The target is a DUF3558 domain-containing protein from Kibdelosporangium aridum, possibly a single domain of it.

Target sequence: MTRRWVVSISALTFLAAGCAAENPPAAQPPGTNSSSASLPTSNTGQQSAPITAACPLLSNDDLTRLLNNGKDAKLTPTERKPEDDDGNKIYRCAYTRGGNTALELIAREFPATNGRSAASAIDSMGKSAKSKTTPVSGVGEAAVFYPTSDGTGVLLAGAKHSGDNVRLIALTGPKVLPQEKLTEVAAAVMARL

Starting nanobody (VHH), numbered sequentially: QVQLQESGGGLVEAGGSLRLSCLGSGLTFSFSITGWFRQAPGKEREFVASIDWGDGSTNYADSVKGRFTISRDNAKNTVYLQMSSLKPEDTAVYYCAGLDYDLETVWGQGTQVTVSS

Structure prediction before any mutation:
């Protein structure tokens, strides 16, 4: 069967490549962002609890309410084995039915060092996109939306600072999902971080 | 199984208008979202407009805002795309797509829109 909006491999590889491509400290983006993107945050710099899994950040009840007009798609949140990126874990939750993935959430945290910031991480993801990207407001300090590279889905990523770290999420879903619906879900996830 | 069928495509001069229809059928018609996408030769299929069947909210690609309007007729299980002020760059195959309540996508077969200068 070809019911594939599935982009789990692509989304995972893309996120790791985008963020991991900044791991060389000497290759960090310039700090000269004269960035108008320093939006005021309501956070006072308080440190939240560590990220230890992705699935607890987004329940099937959240998806029912925010994406599916109150109808239960009968998804099972399935926590994947975390990946390790230079000592920083990448957590992934697949929302599956019958072995097929309908949505995927990735959550990660990494130090805000060597020019890495919420804004630069999101900019790096947008630059690795193969399609036109759209800036998004309301999901952390910086966020972006674009079609996935295999053409079957859409991705929304957002990031914010948390103490000396950056916290980043990415949410992928079927191509027909509008940006507005994905934004609502991603904002709910970001608020829990 | 739910099916989608587009109609209303054709040839139109620049500045003209055209209305596309997307008829849904099946034993249990239940989409949460229906959208229009288009694909010009040599390009990837791109988003045009969408409508949420629950709350009626709509979204548009920047390239069509102010010129295209998506709407629905629940009694006819039909979604429309009213296109106005058409430009040659709107030339494409237009596809209707629906996201059902299992979050699975159904695509129509496409209808050609050609805008001549």
């Amino acid at each position: 069967m070809t019911r594939r909006w599935v982009v789990s491999i692509s989304a995972l590889t893309f996120l790791a490549a985008g963020c991991a491509a900044e791991n060389p400290p000497a290759a960090q983006p310039p700090g000269t962002n004269s960035s108008s993107a320093s939006l005021p945050t309501s956070n006072t710099g308080q440190q939240s609890a560590p990220i230890t899994a992705a699935c607890p950040l987004l329940s099937n009840d959240d998806l029912t309410r925010l994406l599916n007009n109150g109808k239960d798609a009968k998804l099972t949140p399935t926590e994947r084995k975390p990946e390790d990126d230079d000592g920083n874990k990448i957590y992934r939750c697949a929302y599956t039915r019958g072995g097929n993935t309908a949505l995927e959430l990735i959550a990660r945290e990494f130090p805000a060092t060597n020019g890495r910031s919420a804004a630069s991480a999101i900019d790096s993801m947008g630059k690795s996109a193969k399609s036109k990207t759209t800036p998004v407001s309301g999901v952390g300090e910086a966020a972006v939306f674009y079609p996935t590279s295999d053409g079957t889905g859409v991705l929304l990523a957002g990031a914010k600072h948390s103490g000396d770290n950056v916290r980043l999420i990415a949410l992928t879903g079927p191509k027909v999902l509008p940006q507005e619906k994905l934004t609502e879900v991603a904002a709910a996830v970001m608020a829990r971080l | 199984q739910v099916q989608l069928q587009e109609s209303g495509g054709g040839l139109v001069e620049a500045g003209g208008s055209l209305r596309l229809s997307c008829l849904g059928s099946g034993l249990t018609f239940s989409f949460s979202i229906t959208g229009w996408f288009r694909q010009a030769p040599g390009k990837e299929r791109e988003f045009v407009a969408s409508i949420d069947w629950g709350d009626g909210s709509t979204n548009y690609a920047d390239s069509v805002k102010g010129r295209f309007t998506i709407s629905r007729d629940n009694a006819k299980n039909t979604v429309y795309l009213q296109m106005s002020s058409l430009k040659p760059e709107d030339t494409a195959v237009y596809y209707c797509a629906g996201l059902d309540y299992d979050l699975e996508t159904v695509w129509g077969q496409g209808t050609q829109v050609t805008v001549s200068s």

All structures and binding effects described here are computed predictions, not experimental measurements.

In the first step, binding after p.Asp52Ser and p.Tyr101Gln is predicted to be far weaker than for the starting design, which is kept. Originally, Asp52 in CDR2 hydrogen-bonds to target Asn69 and forms a salt bridge with Lys181, while Tyr101 in CDR3 rests against target Asn68 and Lys71. The variant has no reliable pose, so the loss cannot be assigned to either mutation.

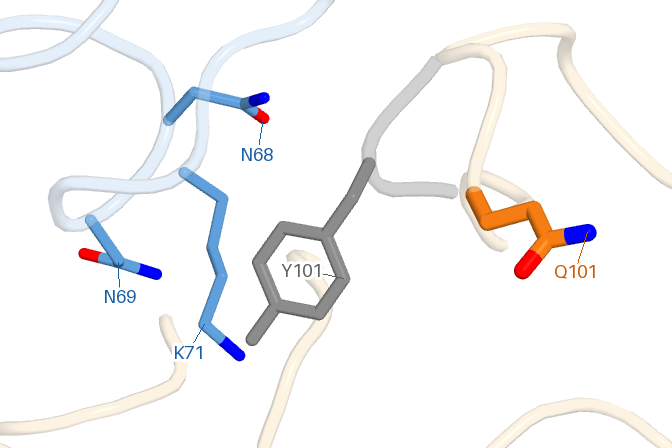
p.Tyr101Gln overlaid on the earlier pose near target Asn68, Asn69 and Lys71, with the old side chain gray, the new one orange and target residues blue. Dashes in these pictures mark polar contacts in a single prediction; the discussion ignores those that don't recur across predictions.

Following p.Asp102Tyr in CDR3, predicted affinity is roughly maintained, and the starting design stays. Asp102 contacts target Arg97, partly through a backbone hydrogen bond. Tyrosine gives up that bond but spreads across target Ala73, Lys74 and Arg97. Binder Leu103 gains contact with target Leu103, while binder Glu104 loses its salt bridge to target Arg3, so gains and losses may cancel.

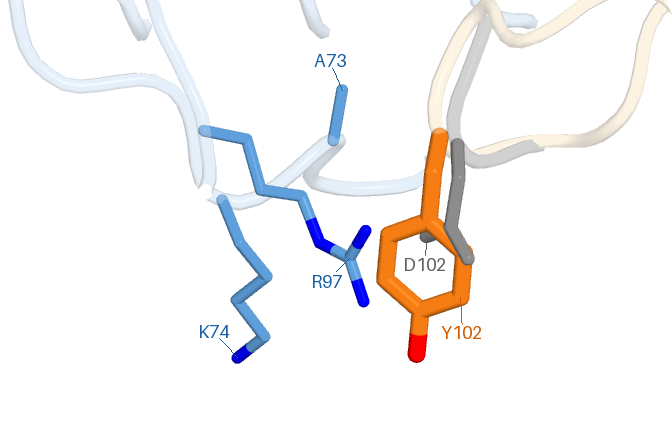
p.Asp102Tyr with target Ala73, Lys74 and Arg97.

Combining p.Asp52Asn, p.Asn59Trp and p.Asp102Tyr is predicted to make the binder more potent, and this becomes the best design so far. Asn52 keeps the hydrogen bond to target Asn69 without the Lys181 salt bridge. Also in CDR2, Asn59 only grazes target Pro178 and Glu180, whereas the broad tryptophan ring covers both and Lys181. Tyr102 behaves as before. Since it is neutral alone, the CDR2 pair probably contributes, although neither member is isolated.

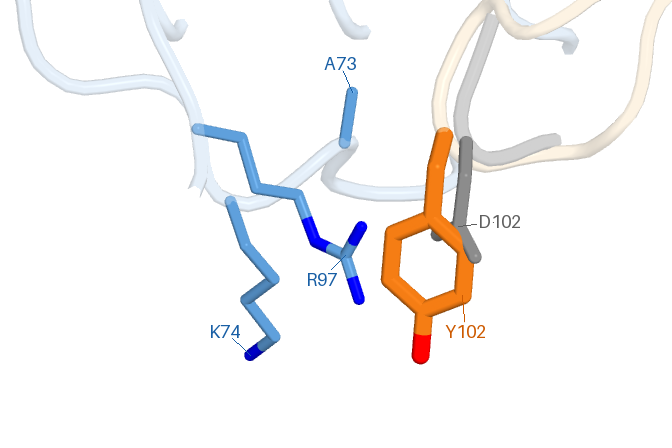
p.Asp102Tyr in the combined variant, with target Ala73, Lys74 and Arg97.

Binding after p.Ser32Thr in CDR1 is predicted to improve, and the mutation is carried forward. Threonine keeps serine's backbone hydrogen bond to target Asn69 and adds hydrogen bonding and packing with Asn68. Its extra methyl group may help orient the hydroxyl toward this polar loop.

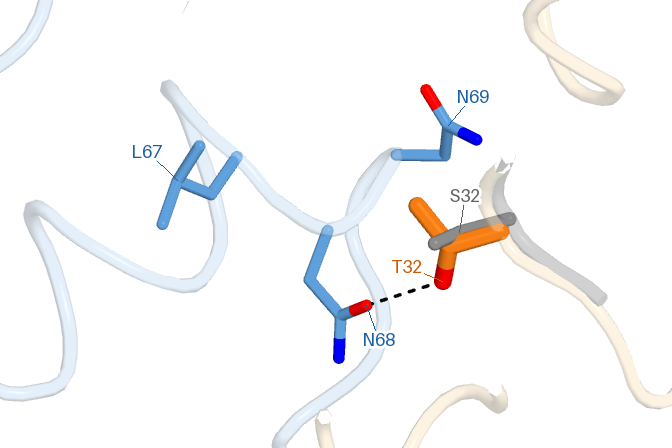
p.Ser32Thr with target Leu67, Asn68 and Asn69.

Following p.Ile33His in CDR1, computed affinity decreases relative to the best design so far, and Ile33 stays. Both side chains lie against target Pro178, but neighboring binder Thr32 loses its hydrogen bond to target Asn68 and its backbone bond to Asn69. The polar ring may fit poorly here and shift the loop.

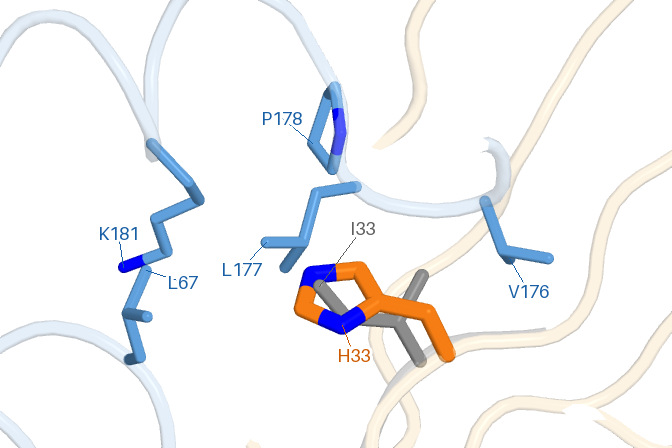
p.Ile33His with target Leu67, Val176, Leu177, Pro178 and Lys181.

The mutation p.Tyr101Arg is predicted to leave the binder about equally potent and is not adopted. The backbone hydrogen bond to target Asn68 survives, and packing on Lys71 gives way to a hydrogen bond with the backbone of Asp72, apparently an even trade.

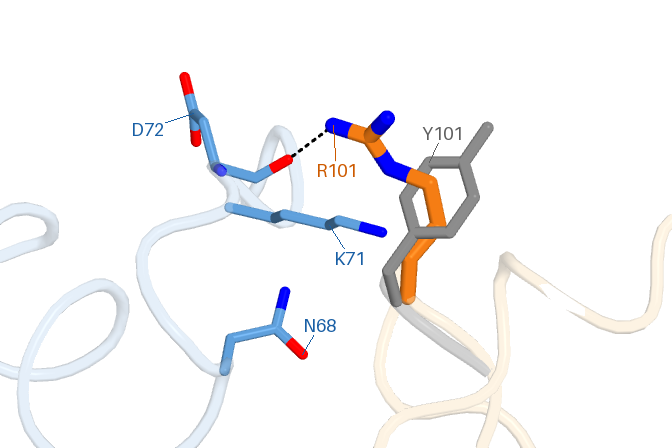
p.Tyr101Arg with target Asn68, Lys71 and Asp72.

Binding after p.Ile33Val and p.Thr105Ser is predicted to improve, giving a new best design so far. Valine preserves the contact with target Pro178. In CDR3, Thr105 lies against target Val176, which serine only brushes, and binder Ala97 and framework Trp107 now reach that valine. The smaller side chains may let the surfaces settle closer, though their separate effects are unknown.

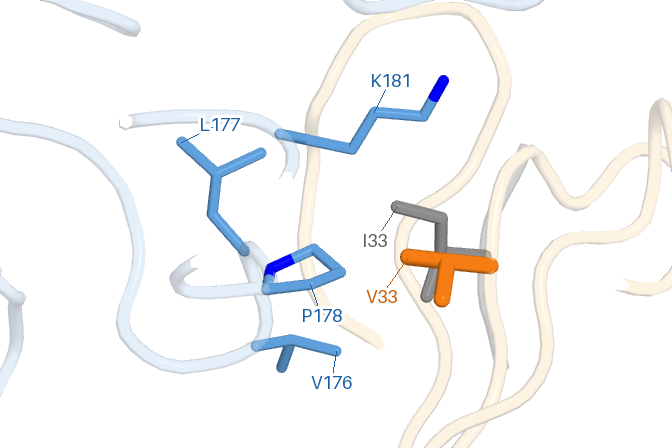
p.Ile33Val with target Val176, Leu177, Pro178 and Lys181.

Following p.Ser105Val, predicted affinity falls sharply, so Ser105 is retained. Valine packs against target Trp5 and Val176, and binder Trp59 gains a hydrogen bond to target Glu180, but binder Ala97 and Trp107 lose Val176. As with threonine, a branched side chain here seems to hold these residues away from the target.

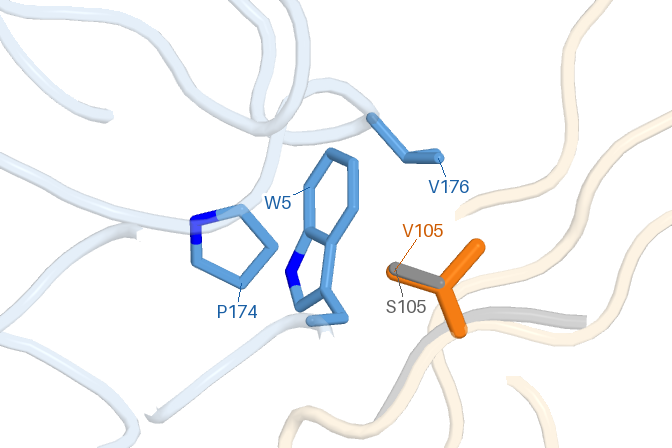
p.Ser105Val with target Trp5, Pro174 and Val176.

The CDR3 mutation p.Gly98Leu is predicted to make the binder much less potent and is discarded. Like glycine, leucine makes only marginal contact with target Val176, and binder Thr32 loses its side-chain hydrogen bond to target Asn69. The added bulk may disturb the binder's own loops.

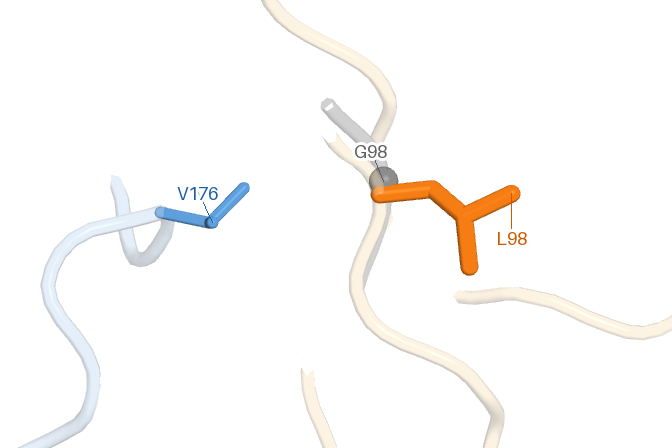
p.Gly98Leu with target Val176.

Binding after p.Trp59Met, p.Gly98Ile and p.Asp100Leu is predicted to be greatly reduced, and none is kept. The mutations remove the ring covering target Pro178, Glu180 and Lys181, enlarge binder position 98 and replace a CDR3 aspartate that skims target Asn68. No dependable pose emerges to distinguish their effects.

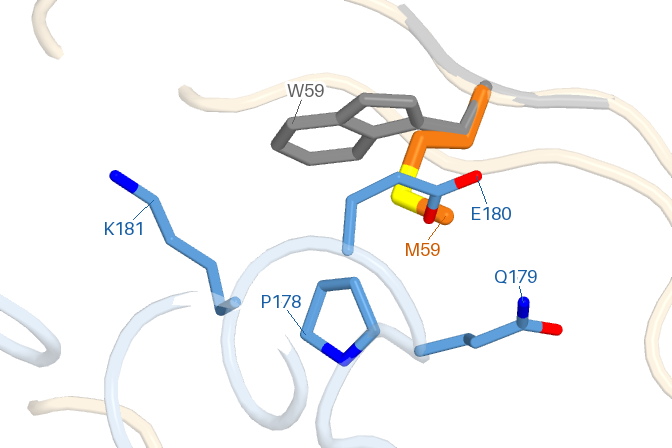
p.Trp59Met overlaid on the earlier pose, with target Pro178, Gln179, Glu180 and Lys181.

Following p.Gly98Val, modelled affinity decreases, and glycine stays. The penalty is smaller than with leucine, but the pattern repeats: contact with target Val176 remains slight, and binder Thr32 loses its side-chain bond to target Asn69. This position probably needs glycine's small size or backbone freedom.

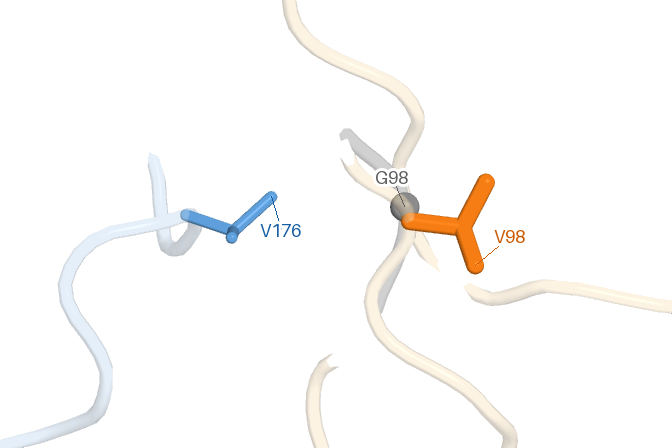
p.Gly98Val with target Val176.

Together, p.Thr32Ser, p.Val33Ile and p.Tyr102Asp are predicted to make the binder far less potent, and these reversions are dropped. Ser32 no longer hydrogen-bonds to target Asn68 or Asn69, while Ile33 still meets Pro178. Asp102 regains its backbone bond to target Arg97 but leaves Ala73 and Lys74, and binder Leu103 picks up target Ala102. The loss agrees with the earlier benefit of Thr32, without isolating it.

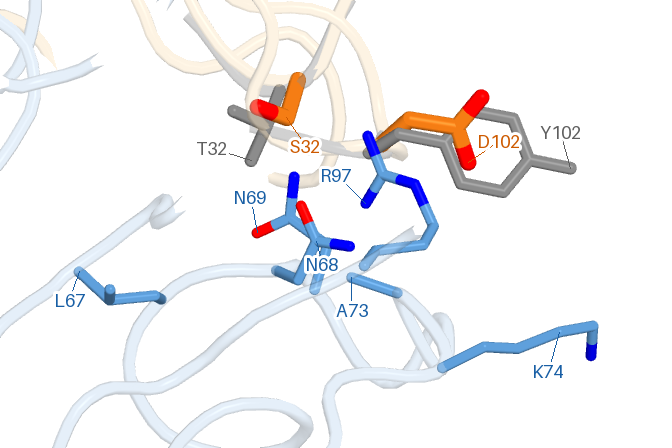
p.Tyr102Asp and p.Thr32Ser with target Leu67, Asn68, Asn69, Ala73, Lys74 and Arg97.

Binding after p.Ser50Gly and p.Tyr102Arg is predicted to be much weaker, and neither is adopted. CDR2 position 50 loses its faint contact with target Pro178. Arg102 forms a backbone bond to target Arg97 but abandons Ala73 and Lys74 and brings like charges together, which is probably unfavorable. Binder Thr32 also loses its side-chain bond to target Asn69.

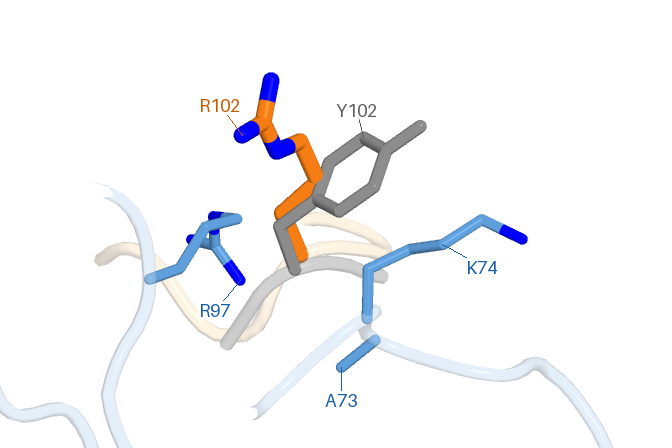
p.Tyr102Arg with target Ala73, Lys74 and Arg97.

Following p.Thr32Ile, p.Trp53Asp and p.Leu103Lys, predicted affinity drops steeply, and the best design so far stands. No credible pose is obtained. Isoleucine lacks the hydroxyl that engages target Asn68 and Asn69, and lysine puts a charge where CDR3 Leu103 nestles against target Leu67, Asn68 and Ala73. Either could be costly, as could losing CDR2 Trp53, although it hardly reaches target Asn69.

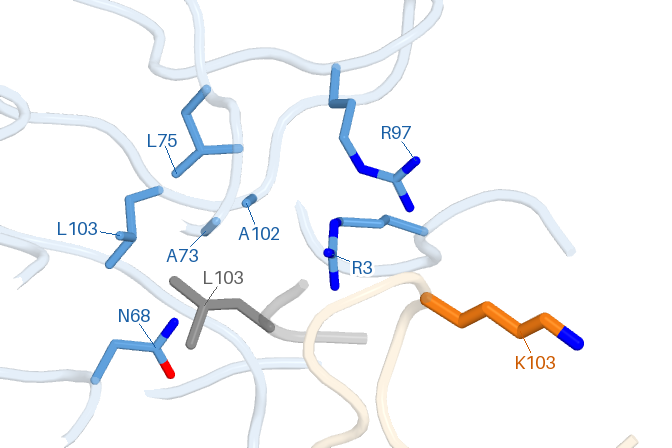
p.Leu103Lys overlaid on the earlier pose, with target Arg3, Asn68, Ala73, Leu75, Arg97, Ala102 and Leu103.

The set p.Asp100Thr, p.Tyr101Glu and p.Leu103Arg is predicted to render the binder much less potent and is set aside. It alters a light contact with target Asn68, removes the ring on Lys71 and again places a charge beside Leu67 and Ala73. That charge is a plausible liability, but the pose is too uncertain to confirm it.

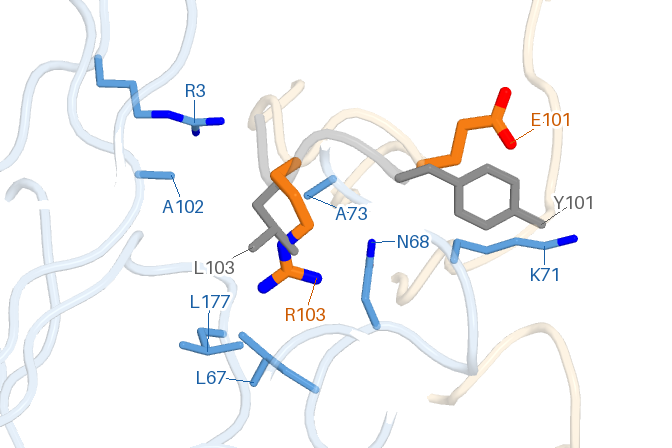
p.Leu103Arg and p.Tyr101Glu overlaid on the earlier pose, with target Arg3, Leu67, Asn68, Lys71, Ala73, Ala102 and Leu177.

Binding after p.Leu99Ile, p.Tyr101Trp and p.Leu103Ser is predicted to be strongly reduced, and none is carried forward. CDR3 Leu99 normally fits against target Pro174, Val176 and Leu177. Changing its branching, enlarging the ring near target Lys71 and shrinking binder residue 103 may each spoil the fit, but no trustworthy pose separates them.

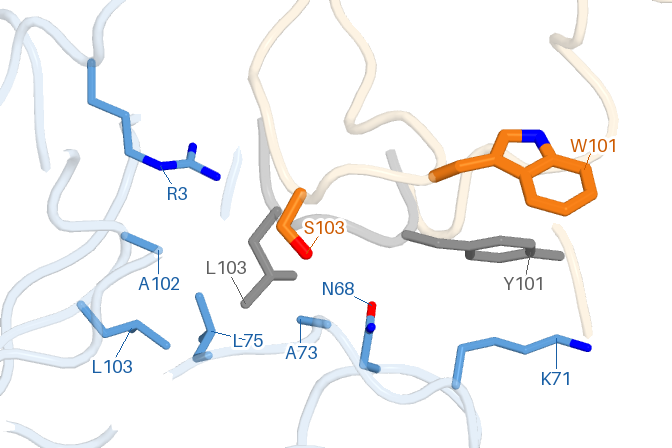
p.Leu103Ser and p.Tyr101Trp overlaid on the earlier pose, with target Arg3, Asn68, Lys71, Ala73, Leu75, Ala102 and Leu103.

Following p.Tyr102Phe, predicted affinity is essentially maintained, and tyrosine stays. Phenylalanine covers the same target residues, Ala73, Lys74 and Arg97, suggesting that the hydroxyl contributes little.

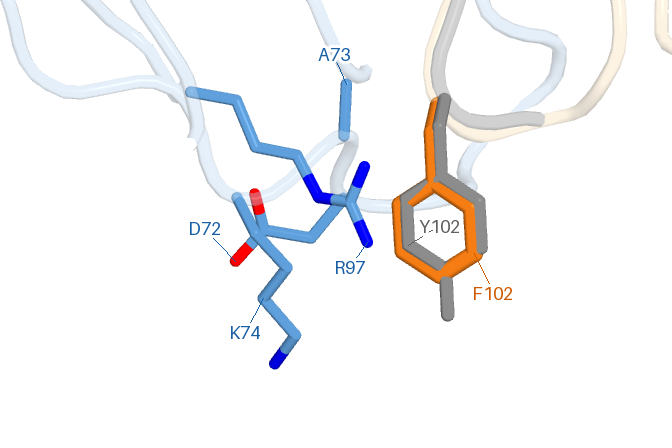
p.Tyr102Phe with target Asp72, Ala73, Lys74 and Arg97.

The pair p.Gly54Ala and p.Gly98Pro is predicted to leave the binder far less potent and is not kept. The glycines, in CDR2 and CDR3, only skim target Asn69 and Val176, respectively. The variant cannot be placed reliably, so contacts offer no explanation, though both mutations restrict the backbone.

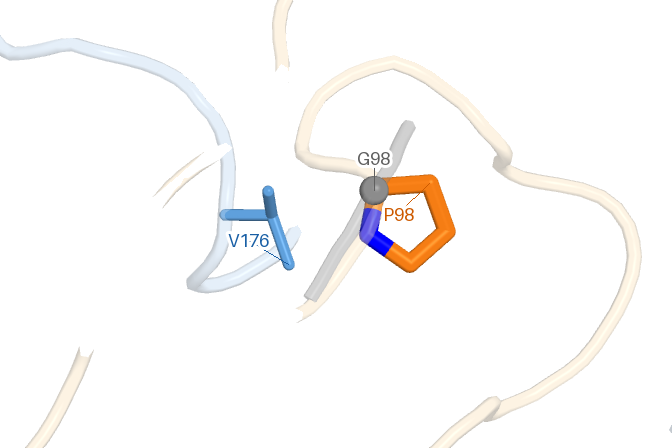
p.Gly98Pro overlaid on the earlier pose, with target Val176.

The best design overall carries p.Ser32Thr, p.Ile33Val, p.Asp52Asn, p.Asn59Trp, p.Asp102Tyr and p.Thr105Ser. It is predicted to bind far better than the starting design, with a confidently modelled interface.

Final sequence: QVQLQESGGGLVEAGGSLRLSCLGSGLTFSFTVTGWFRQAPGKEREFVASINWGDGSTWYADSVKGRFTISRDNAKNTVYLQMSSLKPEDTAVYYCAGLDYYLESVWGQGTQVTVSS

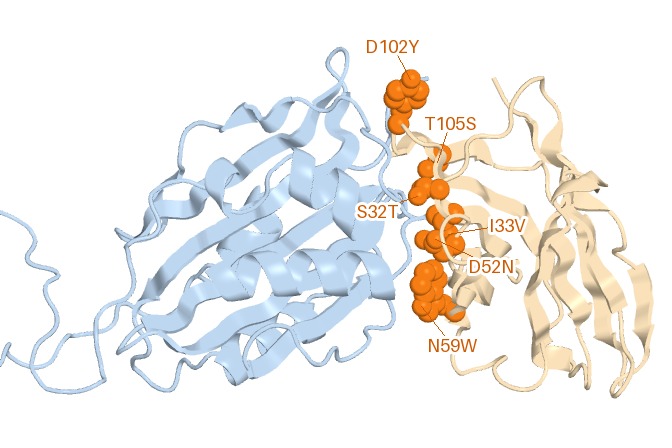
The final complex, with the target pale blue, the binder pale orange and side chains that differ from the start as orange spheres.

The predictions favor a binder that combines nonpolar packing along target residues 174–178 with hydrogen bonds to target Asn68 and Asn69. Binder Val33, Phe37, Ala97, Leu99 and Trp107 supply the packing, and Trp59 extends it to target Glu180 and Lys181. Thr32, Asn52 and the backbone of residue 101 supply the hydrogen bonds, with threonine preferred to serine at 32. Binder Leu103 sits against target Leu67 and Ala73, and binder Glu104 pairs with target Arg97. Binder position 101 accepts tyrosine or arginine, and 102 accepts tyrosine or phenylalanine.

The predictions also favor keeping glycine at binder position 98 and a small serine at 105, and avoiding histidine at 33. Positive charge at 102 and polar or charged residues at 103 also appear unfavorable, although that evidence comes only from combined mutations.